# Refining a nanobody against a VOC family protein

The starting design is a nanobody (VHH) modelled against a VOC family protein from Timonella senegalensis. All complexes and binding outcomes described here are computed predictions, not measurements.

Target sequence: MRHPPLQLRSKNGTQLSDCLDCTLPHELAQWWAKTLGRDVEPQDAEFIASMISKGFAREDETMQFNGALVWKSGAALTATATSPRLLFQEVPESKKVKNRLHLDVYVEEGTLDQAKDDLLERGATFMHRGSQGPHHWYTFQDPEGNEFCVAER

Starting nanobody: DVQLQESGGGSVQAGGSLTLSCTASGLITSLTIMGWYRQAPGKERELIATIASSGTAAYKDSVQGRFIITRDNTGDNTKSTVTLQMNRLKPEDTAVYYCNTFDFLRLRETWGQGTRVTVSS

Modelled complex:
Amino acid sequence: MRHPPLQLRSKNGTQLSDCLDCTLPHELAQWWAKTLGRDVEPQDAEFIASMISKGFAREDETMQFNGALVWKSGAALTATATSPRLLFQEVPESKKVKNRLHLDVYVEEGTLDQAKDDLLERGATFMHRGSQGPHHWYTFQDPEGNEFCVAER
Amino acid sequence: DVQLQESGGGSVQAGGSLTLSCTASGLITSLTIMGWYRQAPGKERELIATIASSGTAAYKDSVQGRFIITRDNTGDNTKSTVTLQMNRLKPEDTAVYYCNTFDFLRLRETWGQGTRVTVSS
Repeated sequence: MRHPPLQLRSKNGTQLSDCLDCTLPHELAQWWAKTLGRDVEPQDAEFIASMISKGFAREDETMQFNGALVWKSGAALTATATSPRLLFQEVPESKKVKNRLHLDVYVEEGTLDQAKDDLLERGATFMHRGSQGPHHWYTFQDPEGNEFCVAER
Repeated sequence: DVQLQESGGGSVQAGGSLTLSCTASGLITSLTIMGWYRQAPGKERELIATIASSGTAAYKDSVQGRFIITRDNTGDNTKSTVTLQMNRLKPEDTAVYYCNTFDFLRLRETWGQGTRVTVSS
């Protein structure tokens, strides 16, 4: 069995993989990796270089990011036991309307207000505070304007 | 996702030629490699030819010089057709031939249903 897709190898039902369309996938992946406490998936610079030398890929399909050769069109956060792989994919279209799907981020350490302050310092945009009963959350946009919510569990 | 439509199989005498075709539609990107595998009776499925979106091809040694893979991305960017021209066919080329796509970034692979090729001596 050669190069089996990770999603297609499960015998326990349907698997999920996430993708977020964006303008700067490596920068946004790094931002979200820090926000979620997850790892950026390493890309194989030797493999990428070999694809170029063999003519399977062009140099303009790659870039340098933090001193490493990477594919220009995407970056990903590695899957964990509880979260699927999150792909950040370059698209030519800018965001024009509110996203119909967004992430809910739960604070595991510290307070919600500390998380808000940290996000603002890292370039997120505060949108509003929401509440339902005694519970409240903050709605933000990430550096590319994607809406997400932050709440305590 | 990618959908594959295969055609072109059949029976031929040794020394003859056949052309297989595979049309892929859906999420096709510049990082999608297309190719052909084959599985002879009682044997493992083996990769025989690949082609990048650029048209650059690679072949298994046993088919090099006899098989020619080409790729046509005609129309919009949502379809690709891959053709495998099989020349100077031998009885050992008898197999089910499968079209395959693989996207390096999305880590997604799609298989065709398979097309039977029989080469009689």

Residues are numbered sequentially along each chain, without an antibody numbering scheme.

In CDR1, S30 hydrogen-bonds to target E61 and L31 rests on target W71. In CDR2, A52, T56 and A58 gather around target F56, while S54 and T56 hydrogen-bond to the backbone of target G55. In CDR3, F104 lies against target F47 and M51, and L105, R106 and L107 reach target G74, R85, L87 and Q89.

Each design mutates the incumbent, the best nanobody so far, and is compared with it. The starting design is the first incumbent.

## Design 1: F104V/L107K

F104 covers target F47 and M51, and L107 leans on target R85. For F104V/L107K, the model expects binding to rise, and the variant becomes the incumbent.

V104 contacts target M51 and W71, while K107 touches target P5 and forms a salt bridge with target E41. Binder I33 also gains target M51, and L105 gains target W71. Closer packing and the new charge pair could both contribute.

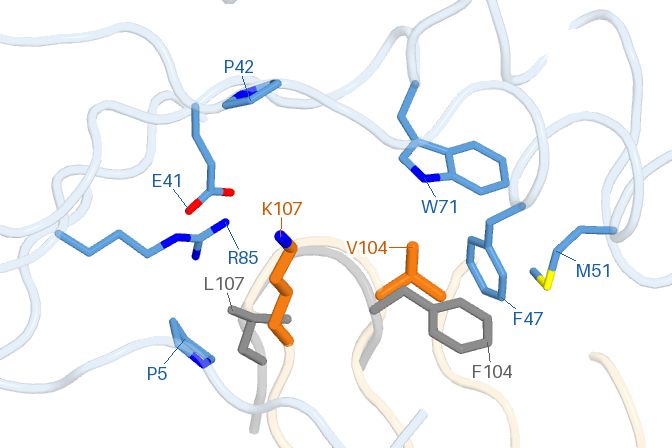
F104V/L107K near target E41, F47, M51 and W71, with old side chains gray, new ones orange and target residues blue. Each close-up shows one of several predicted models, with close polar atoms joined by dashes; a bond that most other predictions lack is treated as absent in the text.

## Design 2: S30R/A57L

S30 hydrogen-bonds to target E61, and A57 grazes target F56. Placed in the incumbent, S30R/A57L shifts predicted binding unfavorably.

The nanobody moves, R30 sits near target R58, and K107 approaches target R85. L57 finds no lasting contact. Trading a hydrogen bond for repulsion between positive charges is a plausible cause.

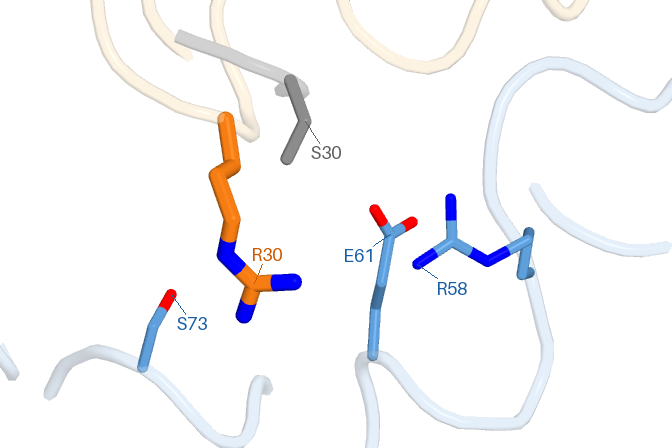
S30R with target R58, E61 and S73.

## Design 3: T50H/L105Y

T50 touches target F56. L105 nestles against target W71, S73 and G74, and its backbone hydrogen-bonds to target R85. The T50H/L105Y variant is predicted to bind far worse.

The model cannot place it reliably, so new contacts are unknown. Both replacements bring larger rings into occupied sites, and either might crowd the interface.

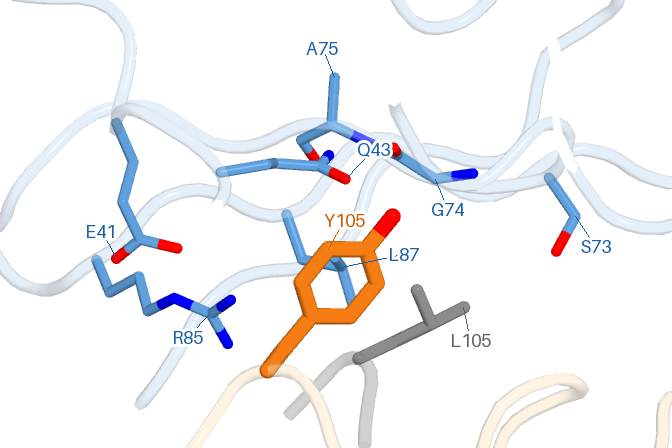
L105Y with target S73, G74, R85 and L87.

## Design 4: R106W

R106 lies along target L87 and hydrogen-bonds to target Q89. The R106W variant's predicted affinity decreases sharply.

No dependable binding geometry emerges, and this lone mutation is responsible. Arginine offers a flexible stalk for packing and a polar tip for hydrogen bonding, a combination that rigid tryptophan probably cannot reproduce.

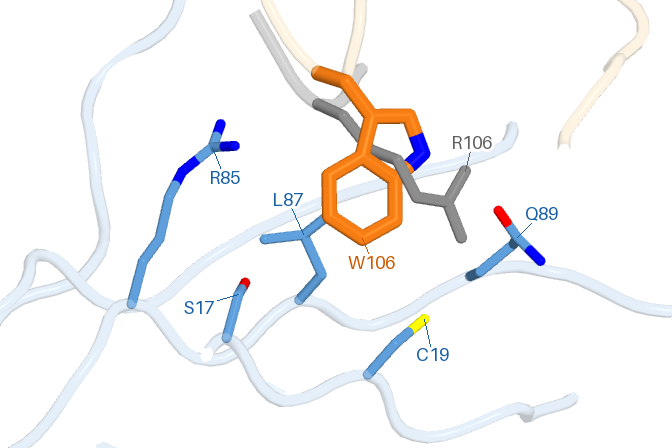
R106W with target R85, L87 and Q89.

## Design 5: I33Y/L105Y

I33 contacts target M51, and L105 sits against target W71, S73 and G74. For I33Y/L105Y, the model expects binding to fall steeply.

The complex is again too uncertain to interpret. Two large losses now share L105Y, which casts suspicion on it, although I33Y may do harm of its own.

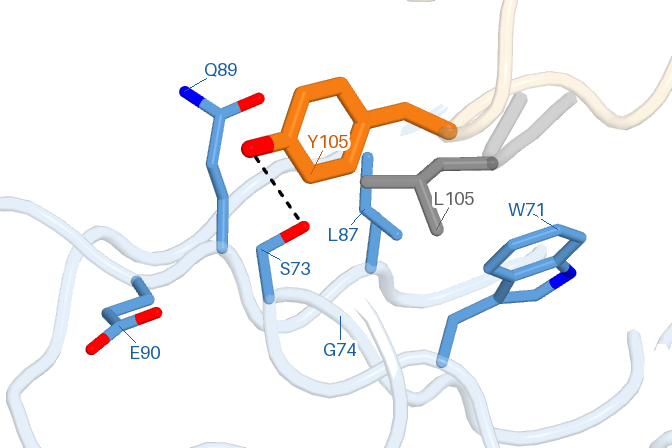
L105Y with target W71, S73, G74 and L87.

## Design 6: A52I/L105D

A52 rests on target F56, and L105 occupies its site by target W71 and G74. Introducing A52I/L105D shifts predicted binding very unfavorably.

The model settles on no convincing arrangement. Aspartate would put a charge where leucine supplies nonpolar packing, and isoleucine may be too large for alanine's place. Their effects cannot be separated.

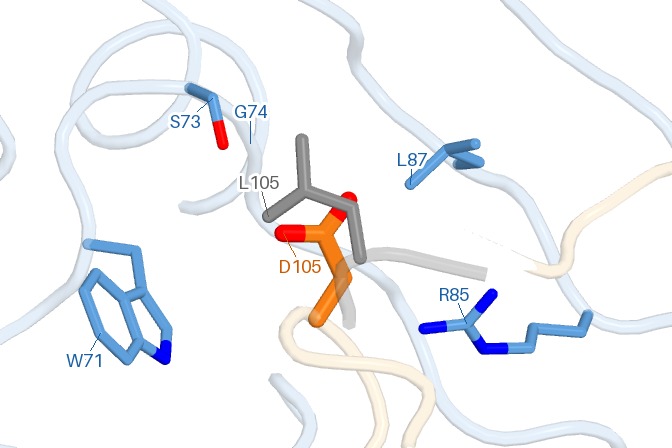
L105D with target W71, S73, G74 and R85.

## Design 7: I33L

I33 touches target M51. The I33L variant is predicted to bind better, and it becomes the incumbent.

The nanobody adjusts its position, and L33 reaches both target M51 and F56. Leucine matches isoleucine in size but branches farther from the backbone, which apparently suits the space between these hydrophobic residues.

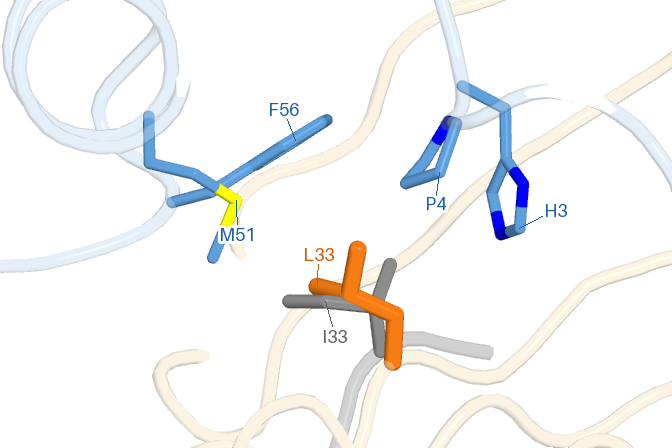
I33L with target M51 and F56.

## Design 8: A57W/K107R

A57 only brushes target F56, while K107 pairs with target E41. The A57W/K107R variant's predicted affinity decreases.

In a shifted complex, W57 makes no more of target F56 than alanine does. R107 touches target E41 and keeps the salt bridge, but also lies near target R85. Its broader charged group may incur repulsion that lysine avoids in the incumbent.

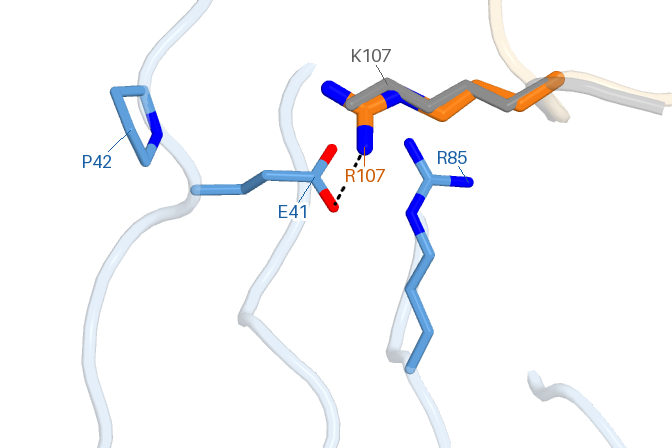
K107R with target E41, P42 and R85.

## Design 9: S54T/K107L

In the incumbent, S54 makes only glancing contact with target G55, and K107 bridges to target E41. For S54T/K107L, the model expects binding to fall.

T54 hydrogen-bonds to the backbone of target G55 and binder V104 picks up target M51, but L107 merely skims target R85. The lost salt bridge probably outweighs those gains, consistent with a role for K107 in design 1.

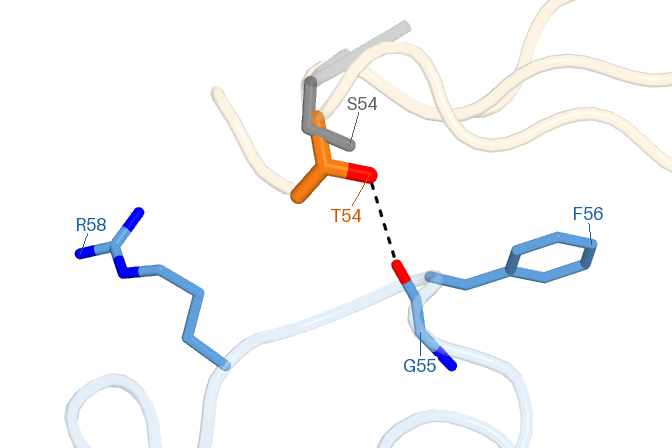
S54T with target G55, F56 and R58.

## Design 10: T29I/L105T

T29 has no persistent target contact. L105 now packs against target W71, S73, G74 and L87. Added to the incumbent, T29I/L105T moves predicted binding far in the unfavorable direction.

No trustworthy complex results. Because T29 lies outside the contacts, L105T is the likelier cause: shorter, more polar threonine may leave leucine's site underfilled.

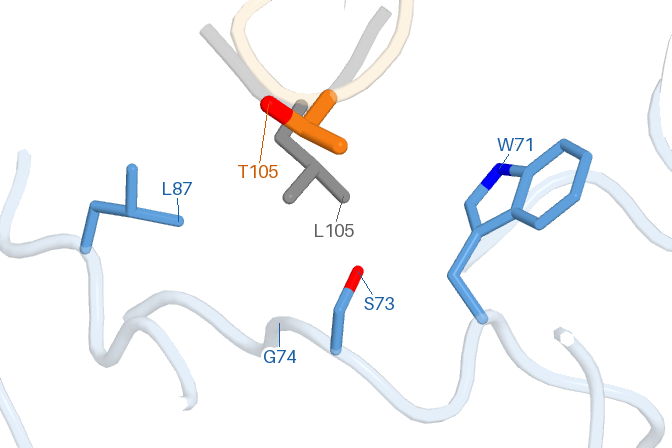
L105T, overlaid on the earlier design's pose, with target W71, S73, G74 and L87.

## Design 11: F102V/L105Y

F102 lightly touches target F47, while L105 fills the site between target W71 and L87. The F102V/L105Y variant is expected to bind much worse.

Its placement is unresolved. L105Y has now accompanied a large loss with three different partners, suggesting that tyrosine does not fit, though it is never tested alone.

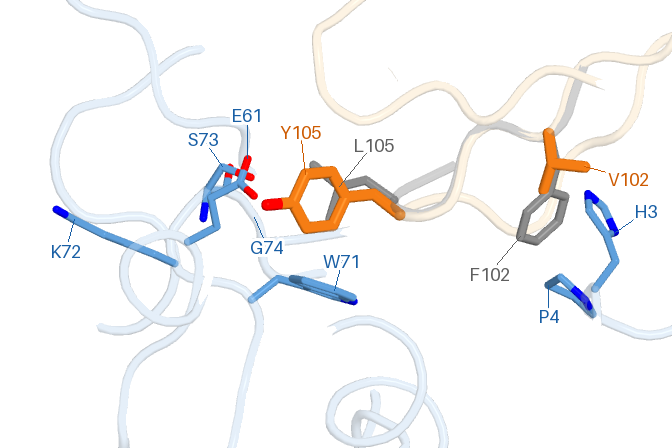
F102V/L105Y, overlaid on the earlier design's pose, with target W71, S73 and G74.

## Design 12: S30N/R106F

S30 hydrogen-bonds to target E61, and R106 engages target L87 and Q89. The S30N/R106F variant's computed affinity decreases greatly.

The nanobody shifts, and N30 scarcely reaches target E61. F106 keeps contact with target L87 and hydrogen-bonds to target R85 through its backbone, but the bond to target Q89 is gone. Together with R106W, this suggests that aromatic packing cannot replace arginine here, although S30N may add to the loss.

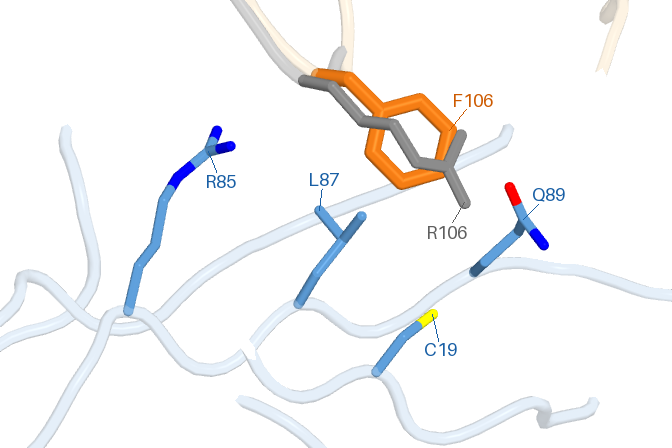
R106F with target R85, L87 and Q89.

## Design 13: I28R/A58E

I28 makes no consistent target contact, and A58 now only grazes target F56. For I28R/A58E, the model expects binding to rise, making this the new incumbent.

E58 packs against target K54 and F56 and forms a salt bridge with that lysine. With the nanobody repositioned, the backbone of R28 hydrogen-bonds to target Q89, which binder L105 also reaches. S30 loses its bond to target E61. The charge pair is an attractive explanation, but either mutation could drive the gain.

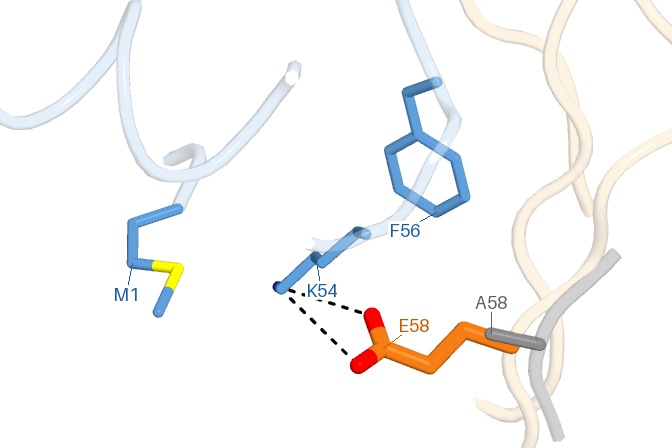
A58E with target K54 and F56.

## Design 14: R28N/L31I

R28 bonds through its backbone to target Q89, and L31 rests on target W71. In the incumbent, R28N/L31I shifts predicted binding strongly for the worse.

I31 touches target E61 as well as W71. N28 only brushes target Q89, and binder L105 loses that residue too. Since asparagine has the same backbone as arginine, the mutations may act indirectly, by changing how CDR1 sits.

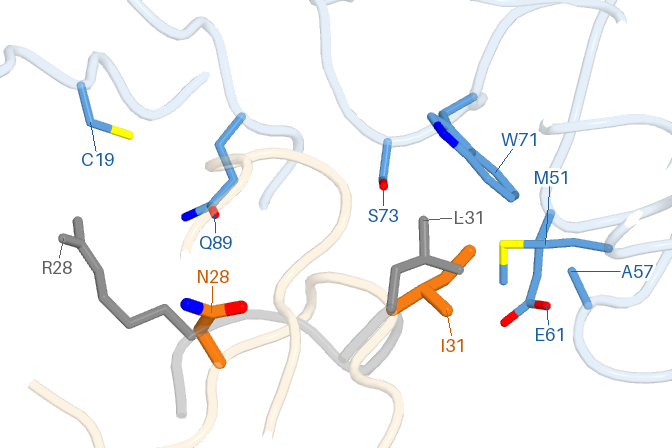
R28N/L31I with target E61, W71 and Q89.

## Design 15: V104D

V104 sits against target F47 and W71. The V104D variant is predicted to bind far worse.

D104 still touches target F47 and hydrogen-bonds to target W71. However, binder L105 loses target W71 and S73, and R28 loses its bond to target Q89. A new hydrogen bond seemingly cannot repay the cost of taking a carboxylate out of water and setting it among aromatic rings.

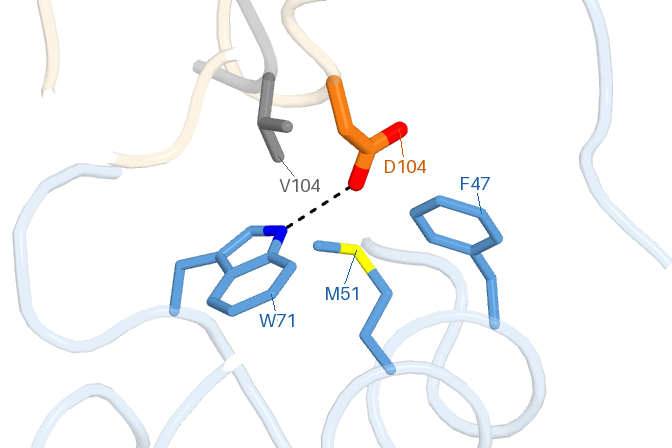
V104D with target F47, M51 and W71.

## Design 16: T50D/E109D

T50 contacts target F56, and E109 just reaches target R2. The T50D/E109D variant's predicted affinity decreases.

D50 remains against target F56, while the shorter D109 makes no steady contact. The contacts change too little to explain the loss, though a negative charge beside a phenyl ring may be costly.

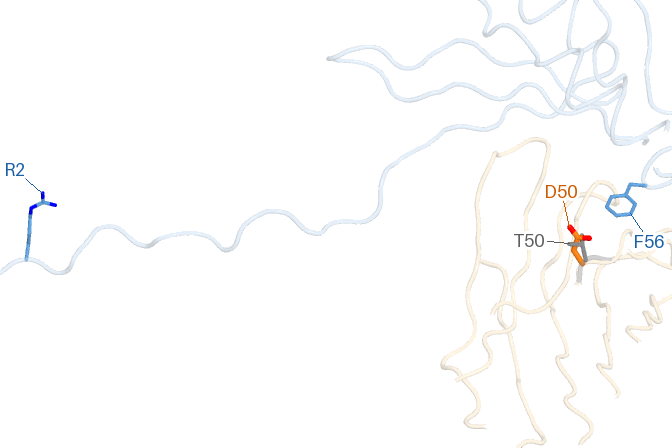
T50D with target R2 and F56.

## Design 17: L33W/V104I

L33 spans target M51 and F56, and V104 meets target F47 and W71. For L33W/V104I, the model expects binding to fall.

W33 adds target F47 to its contacts, while I104 keeps only target W71. The nanobody shifts: L31 meets target E61, L105 loses target W71, and K107 nears target R85. Enlarging both residues probably overfills the hydrophobic patch they share.

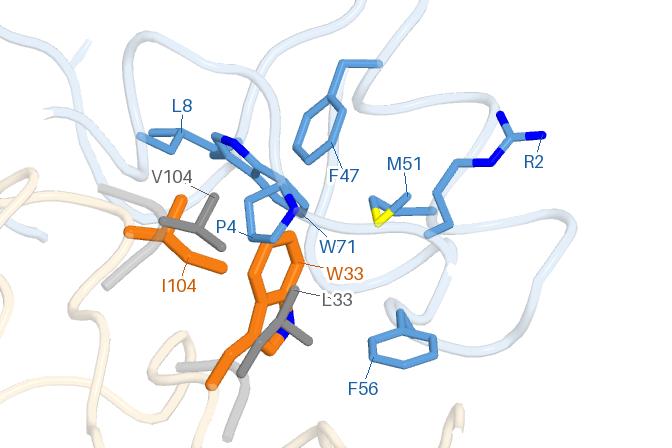
L33W/V104I with target F47, M51, F56 and W71.

## Design 18: T56V/E109Y

Binder T56 packs against target G55 and F56 and hydrogen-bonds to the glycine's backbone. E109 grazes target R2. Placed in the incumbent, T56V/E109Y leaves predicted binding about where it was, so the incumbent stays.

V56 preserves the packing without the hydrogen bond, and Y109 finds no stable contact. Valine resembles threonine in shape, which may matter more here than the hydroxyl.

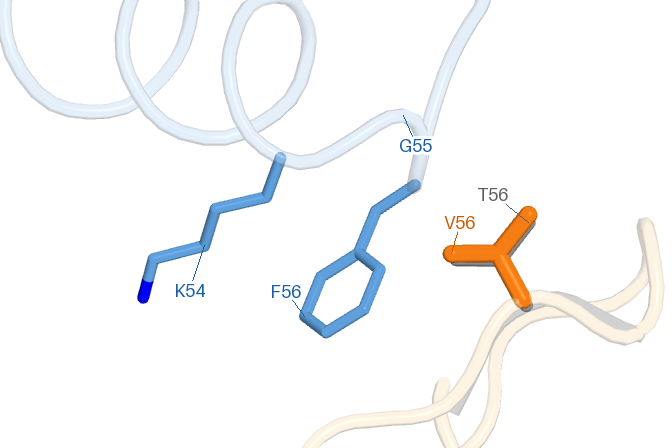
T56V with target K54, G55 and F56.

## The final design

Design 13 is the best overall. It carries I28R/I33L/A58E/F104V/L107K, has a confidently modelled interface, and is predicted to bind far better than the starting design.

Final nanobody: DVQLQESGGGSVQAGGSLTLSCTASGLRTSLTLMGWYRQAPGKERELIATIASSGTAEYKDSVQGRFIITRDNTGDNTKSTVTLQMNRLKPEDTAVYYCNTFDVLRKRETWGQGTRVTVSS

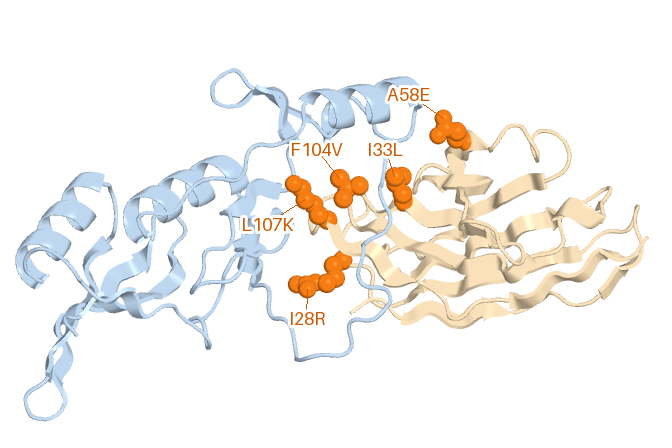
The final complex, with the target pale blue, the binder pale orange and side chains that differ from the start as orange spheres.

## What this target wants from a binder

The predictions favor modest aliphatic side chains against the hydrophobic surface of target F47, M51, F56 and W71: leucine at binder positions 31 and 33, and valine at 104. Small, uncharged T50, A52 and T56 complete the packing around target F56, and valine appears acceptable at 56.

Binder L105 and R106 seem to anchor CDR3 near target G74, R85, L87 and Q89. Every design replacing either suffers a large predicted loss, although only R106W is tested alone.

Around this core, the predictions favor complementary charges, with binder K107 facing target E41 and binder E58 facing target K54. They also favor retaining binder R28, whose backbone reaches target Q89. Each of these arrives alongside another mutation, so its individual value is uncertain.

The predictions argue against acidic residues in the hydrophobic core, especially at binder 104, against aromatic replacements at 33, 105 and 106, and against positive charges that approach target R58 or R85. Enlarging binder 57 or changing 109 yields no useful new contact.